Designing a minibinder against a Desulfosarcina DUF3024 protein

The target is a DUF3024 domain-containing protein from Desulfosarcina, or possibly one domain of it.

Target sequence: MSFSEFELKRIDKLVGTFCRNRVPERARDQLRYSFRVEGQNVIVSEERNRRGKQEGWVVLDIARFRYVKSTRRWKLYWMRISGKWQLYEPCNEDKNLETLIEAIGKDTYGCFFG

Starting binder: MKVSIKKIIEELERLYIHAIIRGKGELAEKYESLIKIAREEDLEEFAKALSELIEELEEKRKKGYEISASSLMDILEELEEELEERRRRRR

Predicted complex (target, then binder):
Amino acid sequence: MSFSEFELKRIDKLVGTFCRNRVPERARDQLRYSFRVEGQNVIVSEERNRRGKQEGWVVLDIARFRYVKSTRRWKLYWMRISGKWQLYEPCNEDKNLETLIEAIGKDTYGCFFG
Amino acid sequence: MKVSIKKIIEELERLYIHAIIRGKGELAEKYESLIKIAREEDLEEFAKALSELIEELEEKRKKGYEISASSLMDILEELEEELEERRRRRR
């Protein structure tokens, strides 16, 4: 089951605003964030483009918000270097997506942004 | 090693950019040094240097600095497994 139009609009407002505001203007040619929705998952990706390199943008999925309909709660995962998603123990779930977005913004343990 | 050295270098390059953007030039220089060592593929030297940085960051964290080492610990774990595997294969 996918999100409703209203839910998608809210996700875009919250997660999209985070993605747009994460990078200072001076760094936007080197680093950017985007998100996509896959079923009940909202996945945040980081894209990097190092100056002086001829290669294009390198993409890494860094955070996954998974909505569990039965409990009406979001779960937060981070990407291990192995390529495995892991539940983010310090703030692993909440009914408010905003709370989890705040947690990744703080990134207390360097799991999302180092 | 389950994770390639190329992927480890890519993660260090990512940490470098984040340090630069946050204005942490000293930390960025340490990541740059680690990248150089990793490219030389002397995994024992790399693991030693990485362990030393992790210890330094954890001490700063105890003193209230907002610096973390979770990604570096993840890298070190993969690296040490590879070094142990190499020792087993040579026996």

All structures and outcomes here were computed rather than measured, with each effect judged by comparing predicted interfaces.

The first variant combined E13D, H18Y and E78S. In the binder's first helix, E13 formed a salt bridge with target R50 and H18 hydrogen-bonded to target E46 and the F113 backbone. E78, in the fourth helix, grazed target I81 and S82. The variant came out far behind in the prediction. D13 paired with target R48 and R50, Y18 reached target L31 and Y33, and S78 lost touch. The contacts don't explain so large a drop.

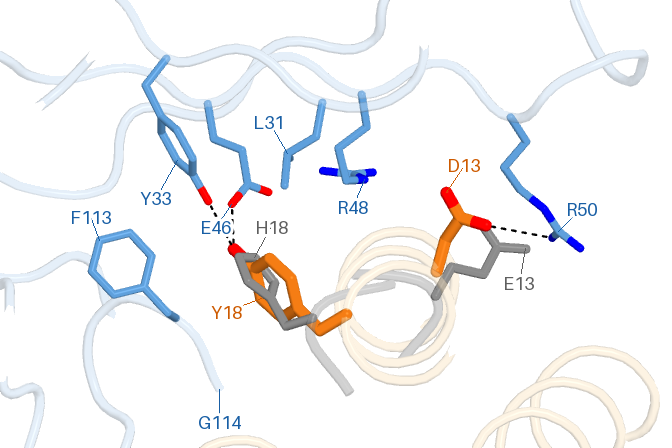
H18Y and E13D near target L31, E46, R48 and R50, with old side chains gray, new ones orange and target residues blue. Only one of the repeated predictions is pictured each time, with dashes for its possible hydrogen bonds; the description keeps to bonds found in a majority of the models.

Next came E10R, R14M and R61K. E10 brushed target R48, and R61 brushed target T108 and Y109. R14 lay against target R48 and L60, paired with target E46 and hydrogen-bonded to the F112 backbone. These mutations were predicted to be very harmful, leaving no reliable placement for the binder. Methionine cannot replace arginine's polar bonds, and R10 may have been repelled by target R48.

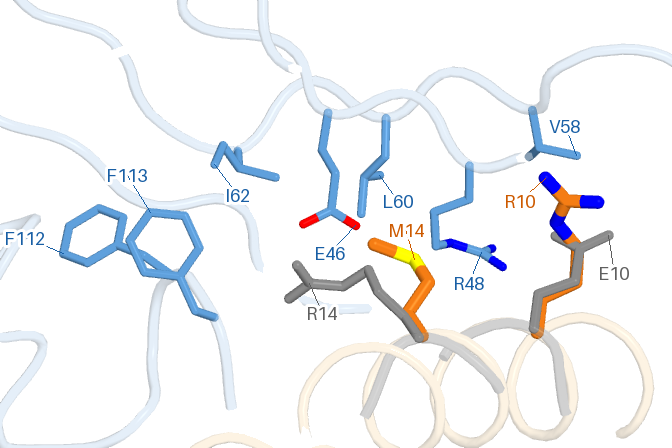
R14M and E10R overlaid on the earlier pose, near target E46, R48, L60 and F112.

I8M, D74W and E78H all changed residues near target I81. I8 and E78 touched it lightly, while D74 bonded to its backbone and formed a salt bridge with target R80. This variant underperformed badly in silico, and its binding mode was uncertain. Tryptophan may have been too bulky at 74.

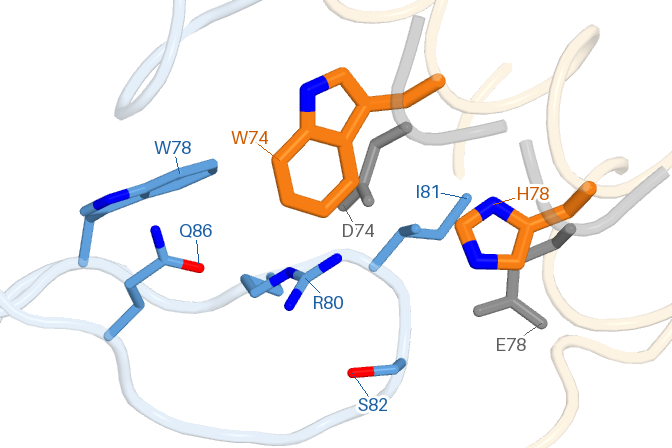
D74W and E78H near target W78, R80 and I81.

H18Y was then joined by R61K and A69T. H18 bonded to target E46 and F113, while R61 and A69 skimmed target Y109. The prediction put this variant behind. Y18 kept a bond to target E46, but K61 and T69 made no lasting contact, and binder I21 left target P24 and L31. The tyrosine may have disturbed its neighbor's fit.

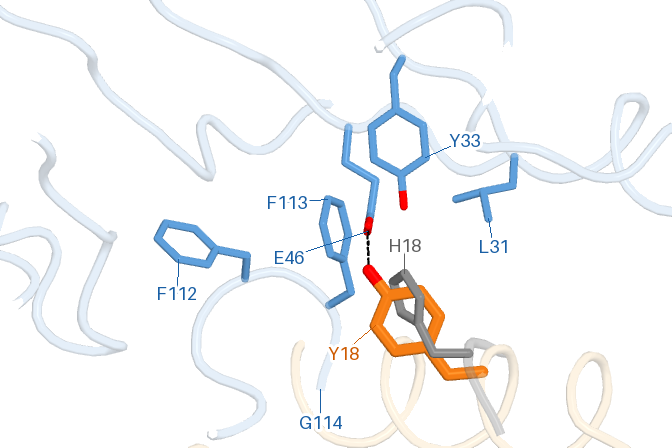
H18Y among target L31, Y33, E46 and F113.

E10D, I17V and S71T were conservative swaps. E10 and I17 grazed target R48 and Q30, respectively, and S71 hydrogen-bonded to the target G110 backbone. The set was predicted to be harmless but no help, and was not kept. D10 gained a salt bridge with target R48 and T71 held G110, while V17 lost contact and binder S68 lost its G110 bond. Gains and losses may have canceled.

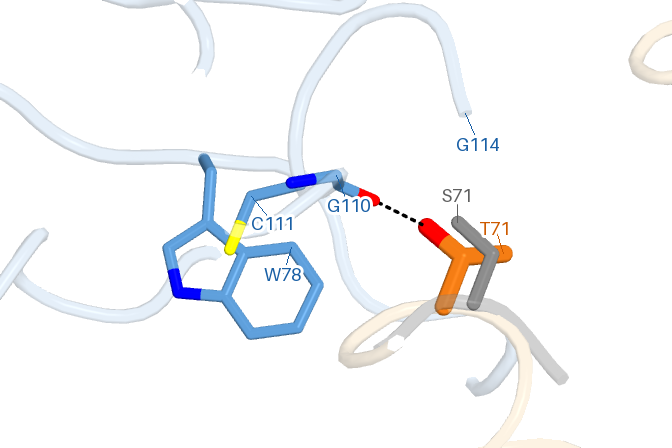
S71T beside target G110 and C111.

Another variant carried K7E, A69V and D74A. K7 and D74 both hydrogen-bonded to the target I81 backbone, D74 also paired with target R80, and A69 sat at the edge of target Y109. It fell far behind in the prediction, with no dependable docking. Removing the polar groups that held the I81 loop is a plausible cause.

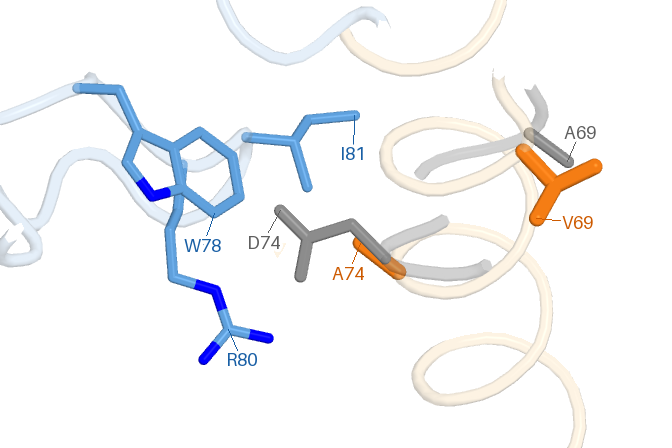
D74A and A69V, shown with target W78, R80 and I81.

V3F, K7N and H18Y followed. V3 rested on target I81 and S82, K7 held I81, and H18 bonded to target E46 and F113. The combination was predicted to be very harmful, and the complex became uncertain. A bulkier residue at 3 and a shorter one at 7 may have fitted the I81 loop poorly.

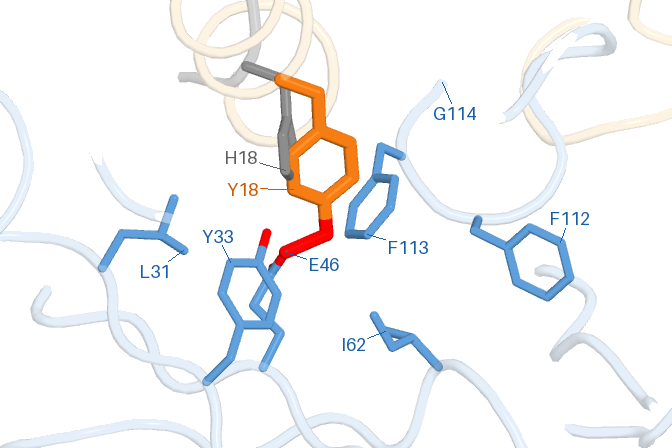
H18Y with target Y33, E46, F112 and F113.

E11M, E13D and H18Y replaced residues that contacted target I81, R50 and E46, respectively. The variant underperformed in silico. D13 and Y18 made much the same contacts as in the first variant, but M11 only grazed target I81 and binder I21 lost target L31. Those packing losses may have outweighed the added polar bonds.

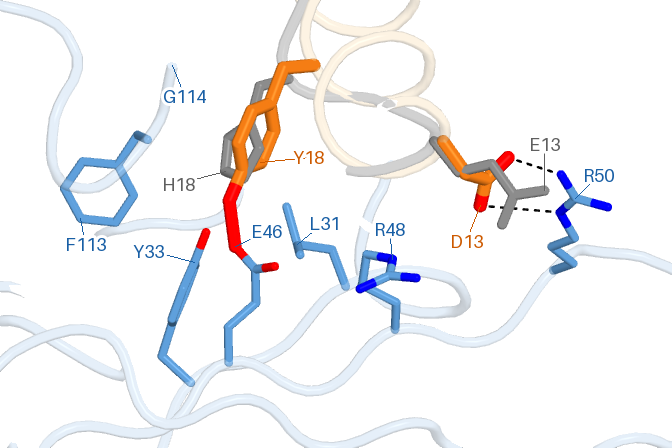
H18Y and E13D near target Y33, E46, R48 and R50.

R14M, I21T and D74E were tested together. R14 and D74 formed salt bridges with target E46 and R80, respectively, and I21 nestled against target P24, A27 and L31. The result came out far behind, with no trustworthy predicted pose. Losing the arginine was again a suspect, though threonine also offered less nonpolar surface at 21.

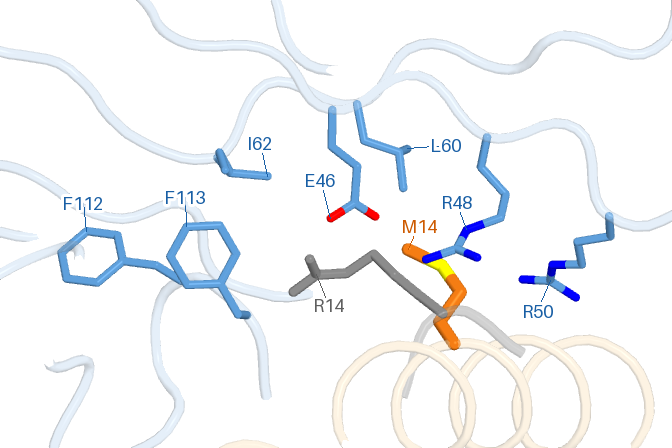
R14M facing target E46, R48 and L60.

In V3A, R14F and E77D, the outgoing V3 touched target I81 and S82, R14 paired with target E46, and E77 paired with target R80. These mutations were predicted to be strongly harmful, and the binder's position was unresolved. Phenylalanine supplies bulk but no charge for target E46, and the other two side chains may have been too short.

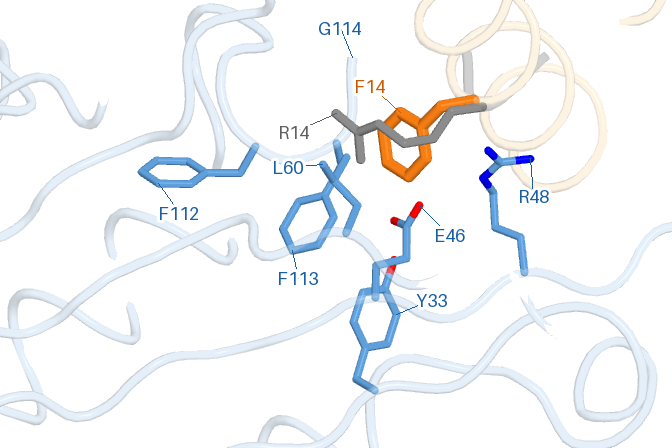
R14F overlaid on the earlier pose, near target E46, R48 and L60.

K7R, E13D and I17L all lay in the first helix. K7 held target I81, E13 paired with target R50, and I17 just reached target Q30. This variant outperformed the starting binder in silico and became the working design. R7 rested on target I81 without the hydrogen bond, D13 kept its salt bridge while lying against target R50, and L17 settled against target Q30 and R48. Binder Y16 also met target R50. Closer packing along this helix probably helped, though no mutation was isolated.

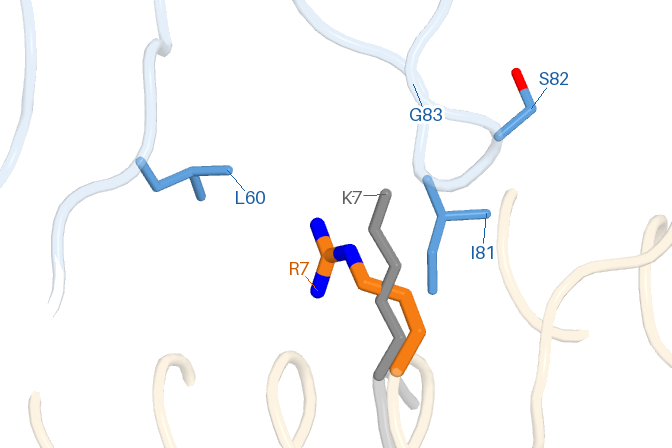
K7R beside target I81, S82 and G83.

On that background came M1S, E11M and E66K. Only E11 had a stable contact, with target I81. The variant was predicted to be harmful. M11 still touched target I81, S1 and K66 stayed clear, and binder R7 gained a bond to the I81 backbone while V3 lost target S82. These small shifts offer no clear explanation.

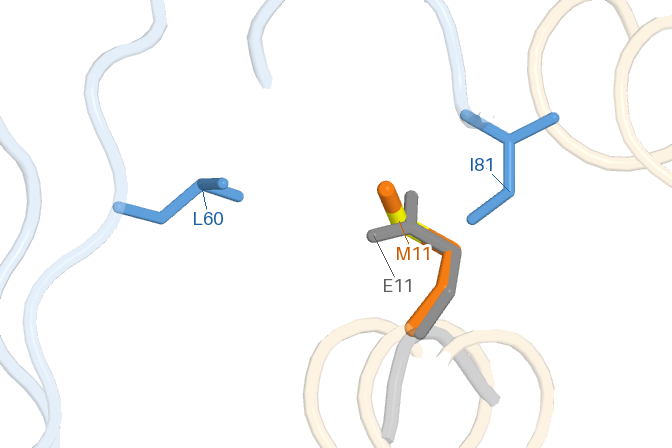
E11M near target L60 and I81.

I8L, E11L and D13N altered two residues near target I81 and the acid paired with target R50. The prediction placed this variant far behind. Neutral N13 hardly reached R50, and binder V3, R7 and Y16 lost packing contacts, although E10 gained a salt bridge with target R48. Losing the charge at 13 likely mattered, but replacing E11 may also have contributed.

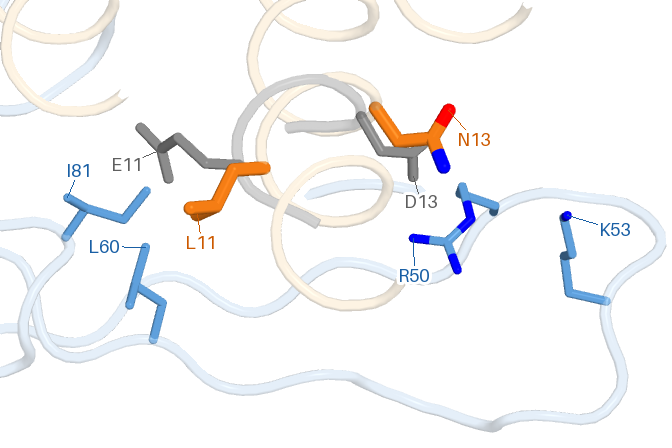
D13N and E11L with target R50, L60 and I81.

R14W, R22A and E78D came next. R14 bonded to target E46 and F112, binder R22 to the backbone of target F113 and G114, and E78 leaned on target I81. The variant underperformed severely in silico and had no credible pose. As with methionine and phenylalanine at 14, the missing positive charge was a likely factor, though each came with other mutations.

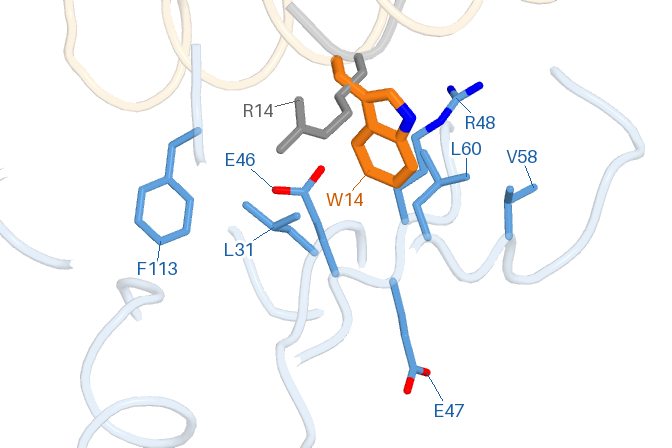
R14W among target E46, R48, L60 and F113.

R7L, R22W and S70Q changed a contact with target I81 and backbone bonds to target F113, G114 and Y109. Binder R22 also sat near the like charge of target R22. The variant came out level in the prediction and was set aside. L7 only skimmed target I81, W22 lay against target R22, P24 and L31, and Q70 reached target W78, Y109 and C111. New packing may have offset what was lost.

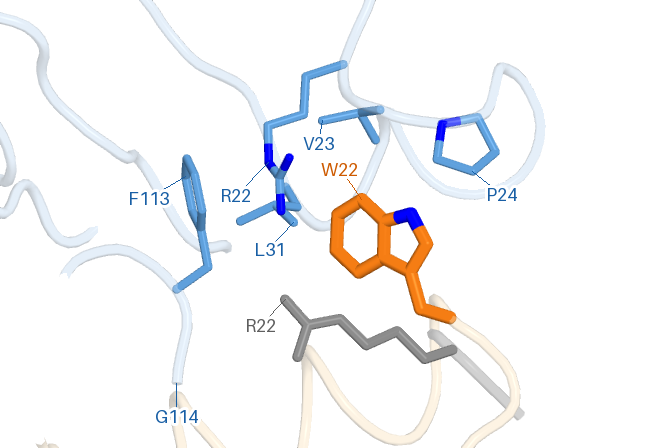
R22W near target R22, P24 and L31.

V3I, S68K and D74S involved V3 on target I81 and S82, S68 bonded to the target Y109 and G110 backbone, and D74 holding target R80 and I81. They were predicted to be harmful. I3 kept its contacts and K68 kept some, but S74 scarcely reached the target. Serine may have been too small to replace what aspartate provided.

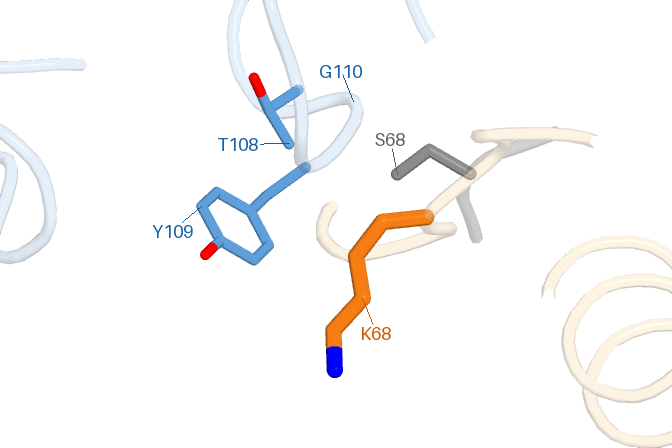
S68K beside target T108, Y109 and G110.

S70H, S71G and D74H reworked the fourth helix, where S70 and S71 bonded to the backbone of target Y109 and G110, and D74 held target R80 and I81. This variant came out ahead in the prediction and became the working design. H70 lay on target Y109 and bonded to the T108 backbone. H74 met target W78 and C111 and bonded to the Y109 backbone, while binder E78 and E81 took up salt bridges with target R80. Histidine can both pack and hydrogen-bond, which seems to suit this surface, and G71 may have made room.

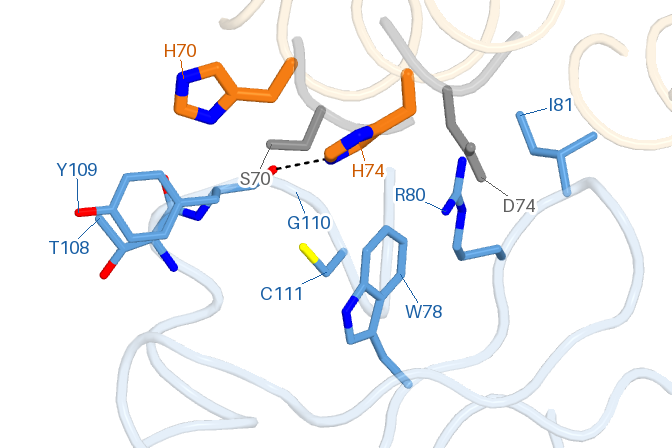
D74H and S70H with target W78, R80, Y109 and C111.

E10N, H18Y and H74E were then combined. E10 brushed target R48, H18 bonded to target E46 and F113, and H74 touched target W78, Y109 and C111. The variant was predicted to be very harmful. N10 bonded to target R48 and Y18 to target E46, but E74 turned to target R80 and I81, and binder H70 lost its bond to target T108. Giving up the histidine's contacts probably cost more than the salt bridge returned.

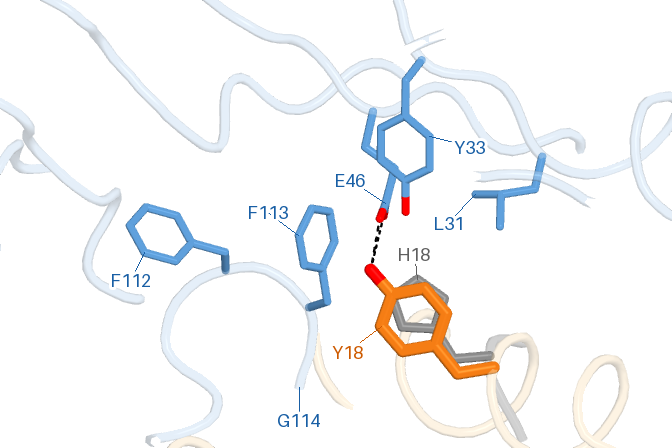
H18Y near target E46, F113 and G114.

M1S, E10N and H18Y made the same changes beside target R48 and E46, left H74 alone, and replaced a methionine that grazed target S82. This variant outperformed the working design in silico and replaced it. S1 met target K84, N10 bonded to target R48, and Y18 lay against target L31 and F113 while bonding to E46. Binder D13 also gained a salt bridge with target R48. The contrast with the previous variant points to H74E as the liability there, although M1S differed too. Tyrosine's value at 18 apparently depended on its surroundings.

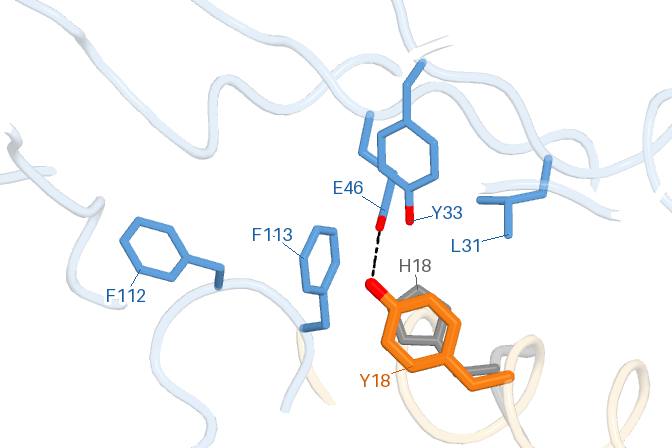
H18Y with target L31, Y33, E46 and F113.

That variant was the best overall, with a confidently modelled interface and a prediction far ahead of the starting binder. It carried M1S, K7R, E10N, E13D, I17L, H18Y, S70H, S71G and D74H.

Final binder: SKVSIKRIINELDRLYLYAIIRGKGELAEKYESLIKIAREEDLEEFAKALSELIEELEEKRKKGYEISAHGLMHILEELEEELEERRRRRR

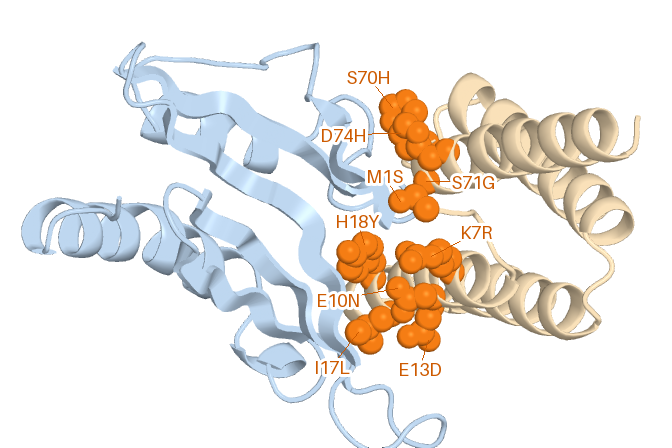
The final complex, with the target pale blue, the binder pale orange and side chains that differ from the start as orange spheres.

For this target, the predictions favor a first helix with arginine at 14 to meet target E46 and the F112 backbone, an acid at 13 for target R48 and R50, and a hydrogen-bonding partner for R48 at 10. Leucine at 17 and isoleucine at 21 cover the patch around target L31, and position 18 suits a ring that can bond to target E46. Binder V3, R7, E11 and I75 surround the target's I81 loop. In the fourth helix, the predictions favor histidines at 70 and 74 against target Y109 and C111, alongside glycine at 71, with glutamates at 78 and 81 for target R80.

The predictions argue against nonpolar replacements for R14 or E11, neutralizing position 13, replacing E78, and trading H74 for glutamate. Because the mutations always came in groups, these preferences are best read as combinations that fit together.